Side-chain recognition between a minibinder and a pilus chaperone domain

The target was a pili assembly chaperone N-terminal domain-containing protein from Acidobacteriota.

Target sequence: MRKIWGAAAVVLAILAGATVSRAQTVSPVILEYREKAKGSFQITNDTVVPMSVSVEPRSFSVDPEGNPKFRKLDEQIKVRLSSTSFRLGPRQTFTIFYDATAQKLPVWFTIYSTVTGPPNPNGLQLAVELPHTVYLLTKKPFAREAVAVLSANFKTTPAPAVEAEIDSRSPDFARVQLVQLFSGAQKQEYGGFPLFPGQHRLLSLEWQLPGAPQRMVLVFEKFKVEQVITTGSPAPHGDAPSAKISP

Starting minibinder: MRKRFYYLGEEVELEEELLDDLADYLKKRKKYFKFNEEYKVPFKGIIWILKRIGEDKFQIMAVEILD

Co-folded model of the target and the binder:
């Protein structure tokens, strides 16, 4: 009975729980600096079990969907950490201080804290990685004209969503603070994301209000980019069963 | 719909029994995992994205929970 419960209990706990019952957390998750960093982050062990922590910075790139691909820290980035290995006791919080510089800007990297508990009863250890992501930015303002919305289309299959393509045509970094979709007076808001130099970024924004959204707004720190949304399902030629019949 | 969680410490609550079951599953199959390679492992309704980082050590990178 309990062995079947494992997966079901996970699903119910996620749906029912407003609070995350996490073993460990990192705060803050993201910091942005101009030119160089002198900062810190905290790791909290919110369990009764002592943990081992190792800390390592890594560079990354993103694919068009925004998924990170991590690699060894780029040689042009220098990061000094106050600690790289320590024990984190039950219910304890530990602060890691760091300095970071780079030869060329902008750059970005994630300081990973790998948290390892004692072995499970079968002797196998599981580790979890907790990220603290750092951006070292130039002082140059980001030009609105460097943001190009190549397309923004409303689609209803498999579910109502706006699909958009965005280019950054700048050597500089900018953060989209939030995204807004409008249908007349109705508005739906979405979390922001980083827009990396030269990135081609794909968005898929689920629409949960009646009707069709007509306008997308990308909100940056000092400007907005507005785009009219095209209602462009494929022509109604192909989704009928008769469209599957070949000669 | 599938959702991907890249950082387990942010949005996912997992029961200790499920993690023990996963550990048993991985222990019995560890020889099929090359070191430091990312694998998608379907197990108990979850797709586990993980790496083998030691003889008896695995690192959980992310999960996908099927709706």
């Amino acid at each position: 009975m309990r062995k079947i419960w494992g997966a079901a209990a996970v699903v119910l706990a996620i749906l029912a729980g407003a609070t995350v019952s996490r073993a460990q957390t990192v705060s803050p998750v993201i910091l942005e600096y101009r030119e160089k960093a002198k900062g810190s982050f905290q790791i909290t062990n919110d369990t009764v079990v002592p943990m081992s922590v190792s800390v390592e910075p890594r560079s990354f790139s993103v694919d068009p969907e925004g998924n990170p691909k991590f690699r060894k820290l780029d040689e042009q980035i220098k990061v000094r950490l106050s600690s790289t290995s320590f024990r984190l006791g039950p219910r304890q919080t530990f602060t890691i201080f760091y300095d970071a510089t780079a030869q060329k800007l902008p750059v970005w990297f994630t300081i990973y804290s790998t948290v390892t508990g004692p072995p499970n009863p079968n002797g196998l250890q599981l580790a979890v990685e907790l990220p603290h992501t750092v951006y070292l930015l130039t002082k140059k303002p980001f030009a609105r004209e460097a943001v190009a919305v190549l397309s923004a289309n409303f689609k209803t299959t498999p579910a109502p969503a706006v699909e958009a393509e965005i280019d950054s045509r700048s050597p500089d970094f900018a953060r989209v603070q939030l995204v807004q979709l409008f249908s007349g007076a109705q508005k739906q808001e979405y979390g922001g994301f980083p827009l990396f130099p030269g990135q081609h970024r794909l968005l898929s924004l689920e629409w949960q209000l009646p009707g069709a959204p007509q306008r997308m707004v990308l909100v940056f720190e000092k400007f907005k980019v507005e785009q009219v949304i095209t209602t462009g399902s494929p022509a109604p030629h192909g989704d009928a069963p008769s469209a599957k019949i070949s000669p | 719909m599938r959702k991907r969680f890249y950082y387990l410490g942010e949005e996912v609550e997992l029961e200790e029994e499920l993690l023990d079951d996963l550990a048993d599953y991985l222990k019995k199959r560890k020889k099929y995992f090359k070191f430091n390679e990312e694998y998608k492992v379907p197990f108990k309704g979850i797709i586990w994205i993980l790496k083998r980082i030691g003889e008896d050590k695995f690192q959980i990178m992310a999960v996908e929970i099927l709706d």

All structures and binding outcomes were computed predictions, with nothing measured experimentally.

The first candidate, M1V/Q59Y, gave a predicted loss of affinity. Binder M1 had no steady contact, but Q59, on strand 3, lay against target A127 and hydrogen-bonded to E129. The variant could not be placed reliably. A bulky ring may have suited that polar contact poorly, although neither edit was tried alone.

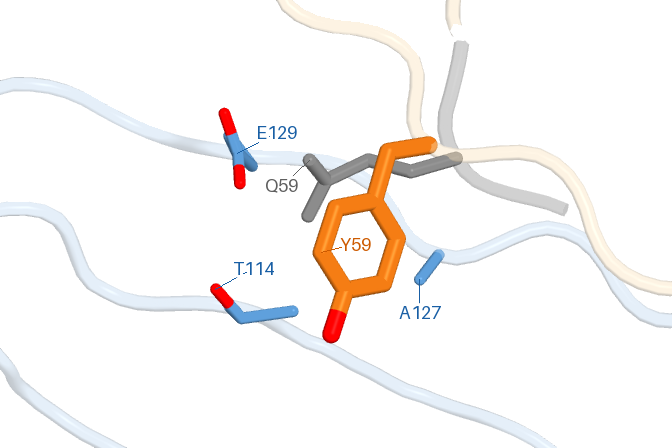
Q59Y beside target A127 and E129, with the old side chain gray, the new one orange and target residues blue. Each close-up shows one of several predicted models, with close polar atoms joined by dashes; some don't hold up in repeat predictions, and the text doesn't count them.

For binding to the target, Y7F was predicted to be inconsequential. The binder's loop tyrosine had rested on target P131. Without the hydroxyl, the ring met P68 and F70 in a shifted pose, apparently trading one nonpolar surface for another. The starting design was kept.

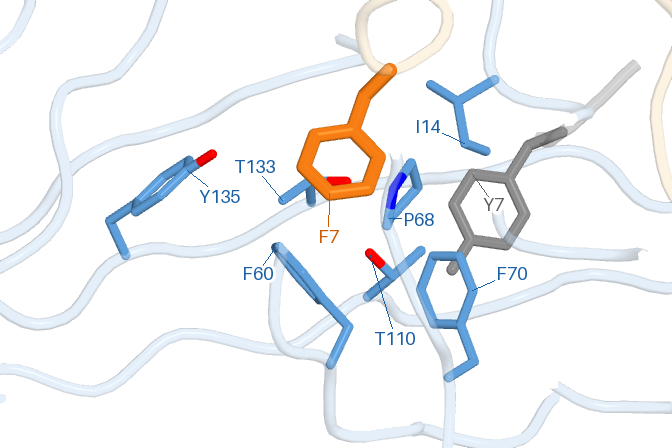
Y7F near target P68 and F70, with the old binder overlaid on the new pose.

The Y7L/A23G variant's predicted affinity sank below that of the starting design, and no dependable pose emerged. Binder A23, in helix 1, had nestled among target N120, L124 and L126. Glycine removes that methyl group and tends to loosen helices, a plausible cost, though the ring at position 7 was lost too.

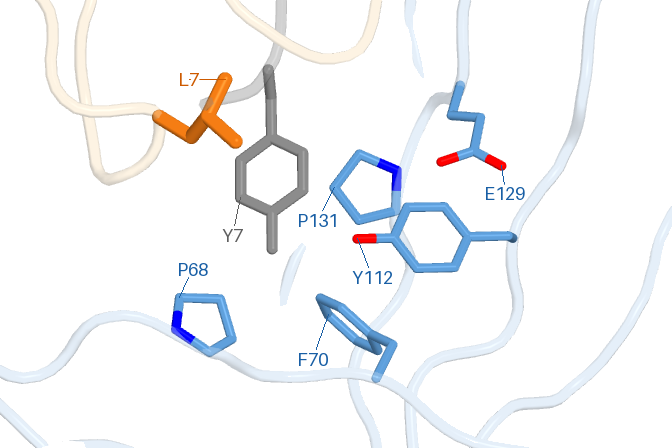
Y7L near target F70 and P131, with the variant overlaid on the earlier pose.

The E17D/L26Q edits compromised computed affinity and left the placement uncertain. Both lay in helix 1, where E17 had no lasting partner and L26 touched target L124. A polar amide would probably replace that leucine-to-leucine contact poorly.

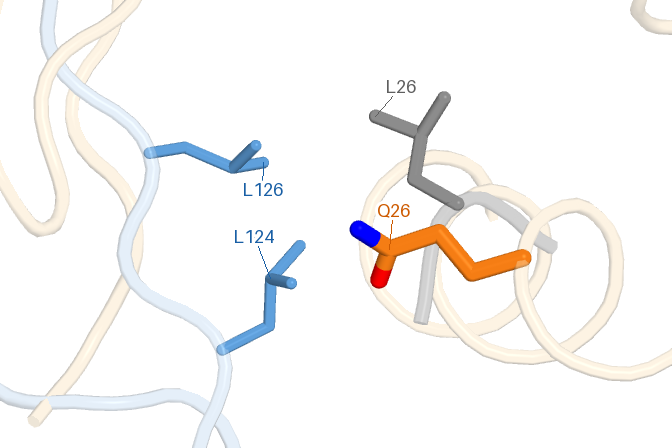
L26Q near target L124 and L126, with the variant overlaid on the earlier pose.

For K44F, the predicted verdict was a loss. This binder loop lysine had made no consistent contact and the variant had no reliable pose, so the contacts did not explain the result.

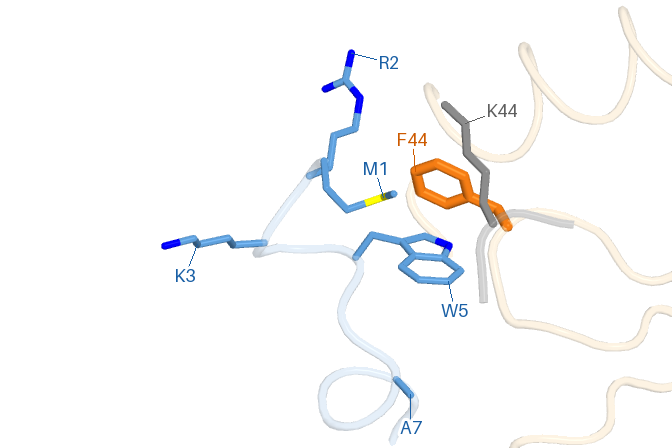
K44F with target R2, K3 and W5.

Candidate Y6R/E10L left predicted affinity about level and was not kept. Binder loop position 6 exchanged packing against target N67 for a light touch on R22 and Q24, while position 10 grazed A13 instead of V29. The shifted binder also lost its Y7 contact with target P131 and its L19 contact with L126, at no evident net cost.

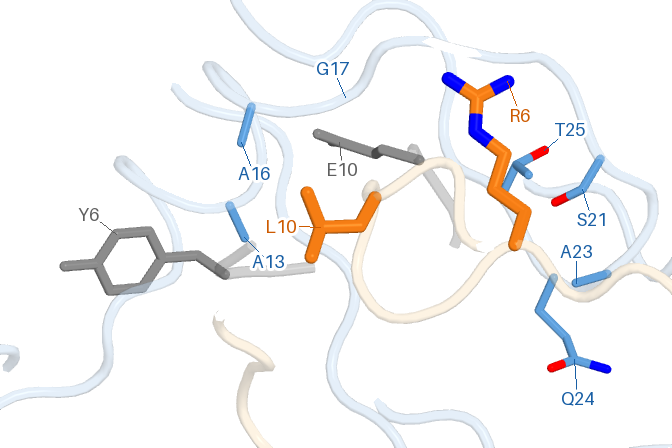
Y6R/E10L near target A13 and Q24, with the old binder overlaid on the new pose.

For binding, Y7P/D56N was predicted to be greatly beneficial, and it became the best design so far. Where tyrosine had met only target P131, binder P7 also reached P68 and F70, and its backbone hydrogen-bonded to T133. Binder N56, just before strand 3, kept the backbone bond to target Q125 and added packing against L124, perhaps easier without a charge. In the new pose, binder E16 also paired backbones with target R22. Neither edit could be credited alone.

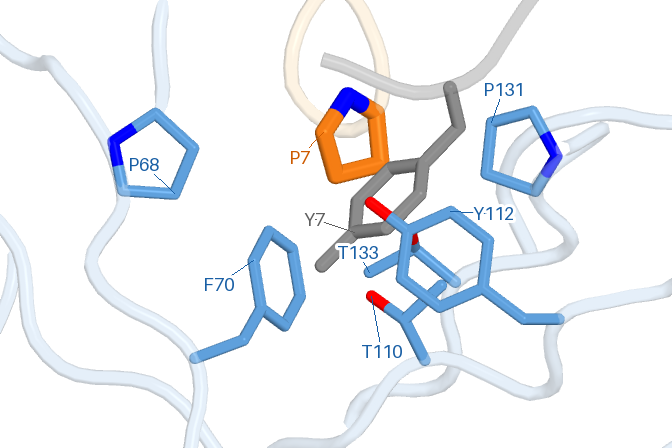
Y7P among target P68, F70, P131 and T133, with the old binder overlaid on the new pose.

The A23S/K57T variant's expected affinity fell far below that of the new best design, with no trustworthy placement. Binder A23 had faced target L124 and L126, and K57 had lain along Q125. A hydroxyl beside two leucines, or a shorter side chain on strand 3, could have been responsible.

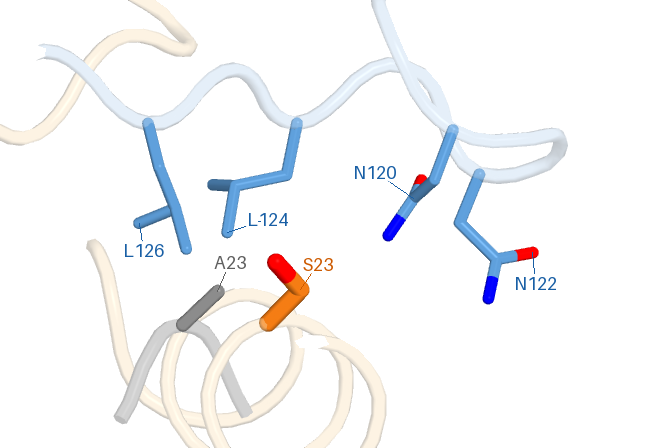
A23S among target N120, N122, L124 and L126.

The helix 1 edits E16D/D20S left modelled affinity about unchanged and were set aside. Binder D16 preserved the backbone bond to target R22 and added packing against R22 and T47, while position 20 still only brushed N120. A main-chain bond can often survive a change of side chain.

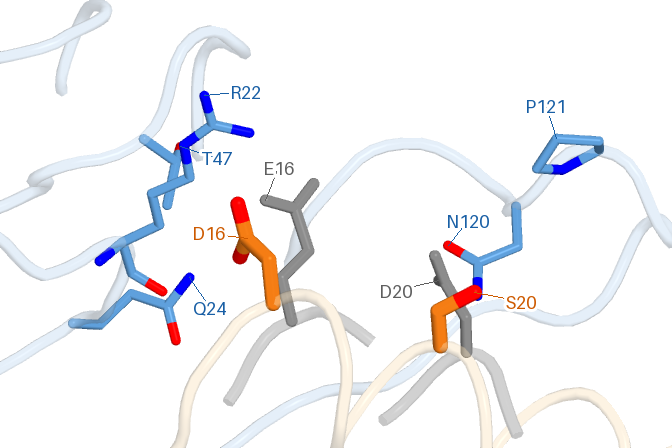
E16D/D20S near target R22, T47 and N120.

For R4K/L14E, the computed verdict was a large loss, without a credible pose. Of these binder loop residues, R4 had no steady partner and L14 only skimmed target R22 and A23. Replacing leucine with a charge may have been costly, but such faint contacts explained little.

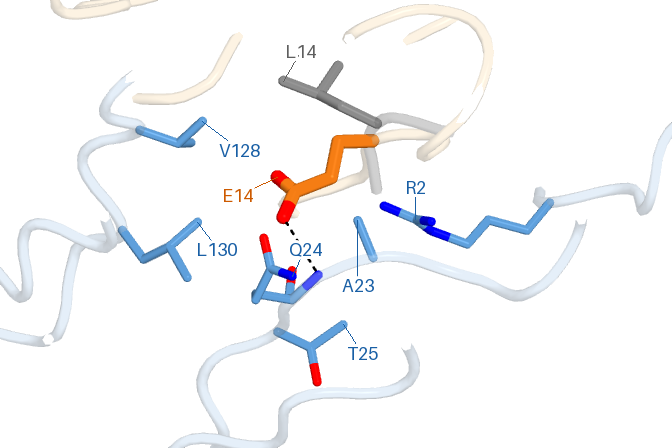
L14E near target A23, V128 and L130.

Candidate K57L/F58M brought a large predicted loss and could not be positioned with confidence. Binder K57 had leaned on target Q125, while F58 covered L124 and formed backbone bonds with Q125 and A127. The original side chains may have helped hold this strand pairing in register.

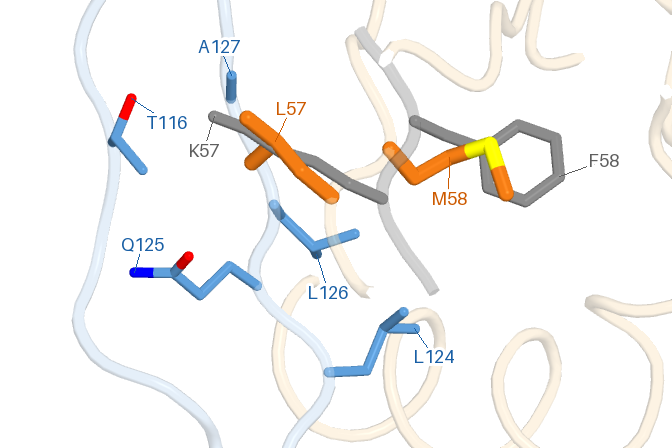
K57L/F58M beside target L124, Q125 and A127.

For binding, P7L/E13K was predicted to matter little, and it was not adopted. Binder L7 barely reached target F70 and T133, giving up proline's closer contacts, and loop position 13 moved from target A18 to T25. A new salt bridge between binder E16 and target R22 may have compensated. Proline thus appeared replaceable in this setting.

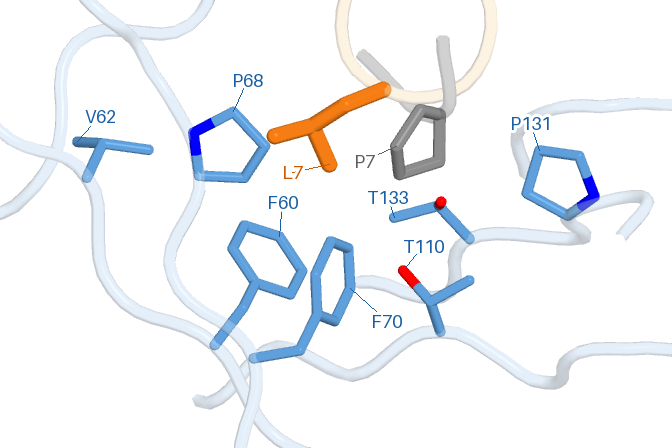
P7L among target P68, F70, P131 and T133.

The V12L/L26V variant's predicted affinity dropped far below that of the best design so far, and its pose was unresolved. Binder V12 had no stable contact, whereas L26 had met target L124. Valine is shorter than leucine and less suited to a helix. Together with L26Q, this suggested a need for both reach and nonpolar character, though each candidate carried a second edit.

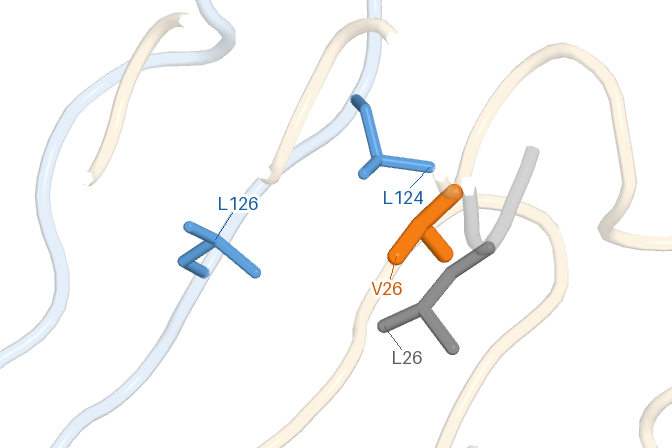
L26V beside target L124 and L126.

The E15D edit boosted predicted affinity and was carried forward. The binder's loop glutamate had grazed target R22, and the shorter aspartate lightly touched V20 through A23. As the pose shifted, binder L14 and E16 gained backbone bonds to target A23 and S21, respectively, so the benefit probably came through these neighbors. Binder P7 gained target F60 but lost its bond to T133, and binder L8 left F60 and P68.

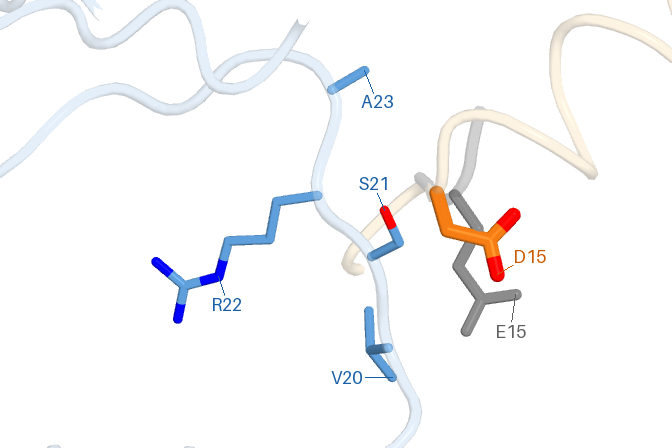
E15D alongside target V20, S21, R22 and A23.

For G9F/A62P, the predicted verdict was a gain, and both edits were kept. The binder's loop glycine had scarcely touched target I30, whereas F9 lay against F70 and P131, a nonpolar surface suited to an aromatic ring. Binder position 62 on strand 3, previously without a partner, now brushed target E129. Among other shifts, binder L8 regained target P68 as P7 left F60 and P68. The ring seemed the likelier contributor, but it was not tested alone.

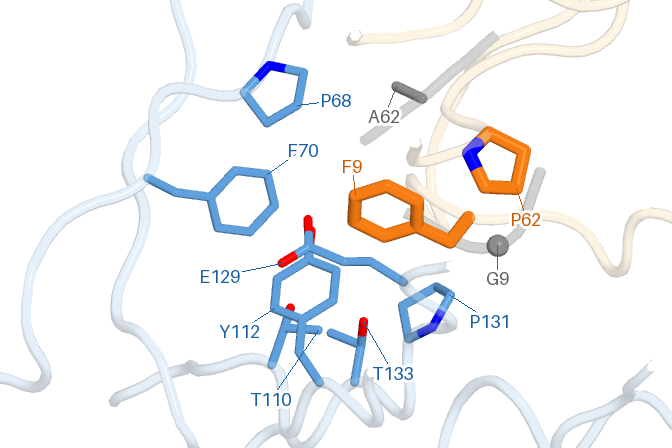
G9F/A62P near target F70, E129 and P131.

Candidate Y6G showed predicted parity with the best design so far, so tyrosine stayed. Its ring had lain against target V62, G66 and F193, while glycine only skimmed G192, F193 and P194. Binder F5 picked up target L205, possibly offsetting the lost packing.

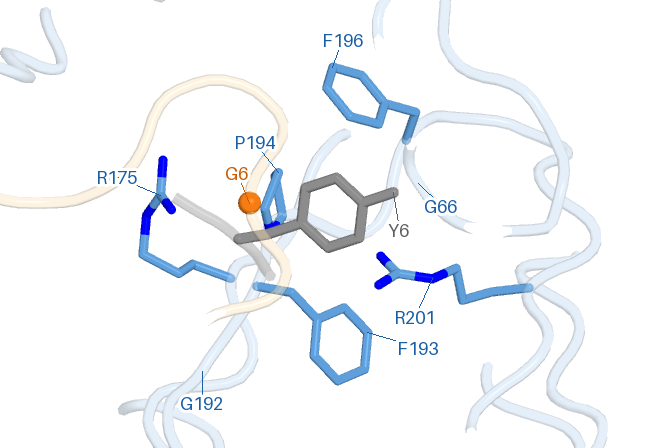
Y6G near target G66, G192, F193 and P194.

For binding, A23E/F58W was predicted to be harmful. Binder W58 kept the contacts of phenylalanine. E23 hydrogen-bonded to the backbone of target L124 but gave up alanine's contacts with N120, N122 and L126. Binder D20 and D24 also lost their bonds to target N120 and N122, and binder L19 left L126. The larger, charged glutamate may have displaced the helix.

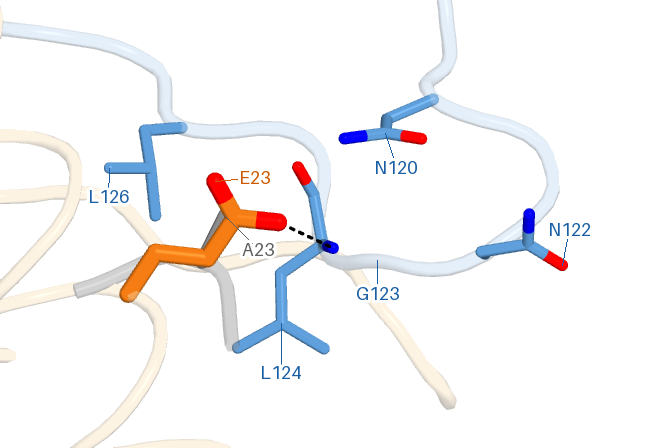
A23E among target N120, N122, G123, L124 and L126.

The L19R/D20E variant's computed affinity sank far below that of the best design so far. In helix 1, L19 had packed against target L126 and V128, a nonpolar patch ill suited to arginine, which made only glancing contacts. Lengthening D20 coincided with loss of its hydrogen bond to target N120, and binder E16 lost its hold on S21.

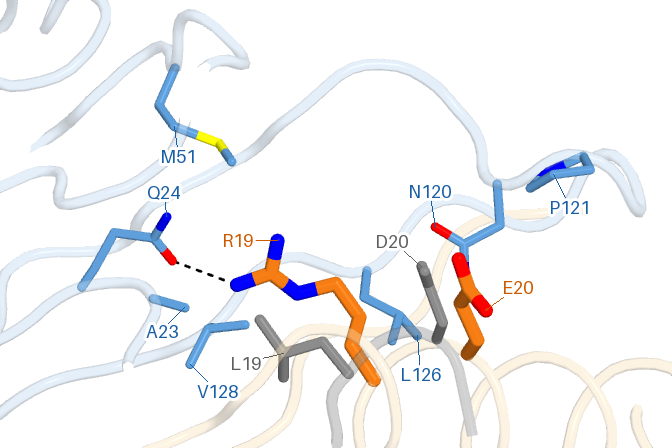
L19R/D20E near target N120, L126 and V128.

The best design overall carried Y7P/G9F/E15D/D56N/A62P. Its interface was modelled with confidence, and its predicted binding was far better than at the start.

Final sequence: MRKRFYPLFEEVELDEELLDDLADYLKKRKKYFKFNEEYKVPFKGIIWILKRIGENKFQIMPVEILD

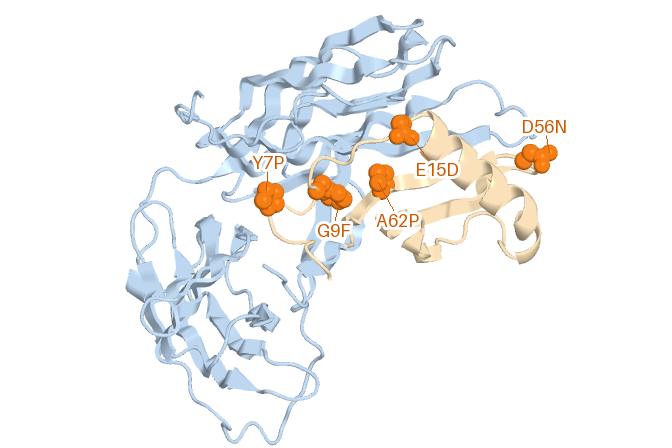
The final complex, with the target pale blue, the binder pale orange and side chains that differ from the start as orange spheres.

The predictions favored a binder that paired its backbone with target Q125, A127 and E129 through N56, F58 and I60, with polar Q59 bonding to E129. They favored nonpolar cover for target L124, L126 and V128, supplied by binder L19, L26, F58, I60 and a small alanine at 23. Beside these, binder D20, D24 and K27 hydrogen-bonded to the target loop at N120 and N122. Gains accompanied aspartate at binder position 15, whose neighbors paired with target S21 and A23, and nonpolar loop residues against target P68, F70 and P131, ultimately L8 and F9.

Binder positions 6 and 7 tolerated some substitution. The predictions disfavored candidates that put charge at binder positions 14 or 19, replaced A23, made L26 shorter or polar, or altered K57 through Q59, although each of these warnings rested on paired edits.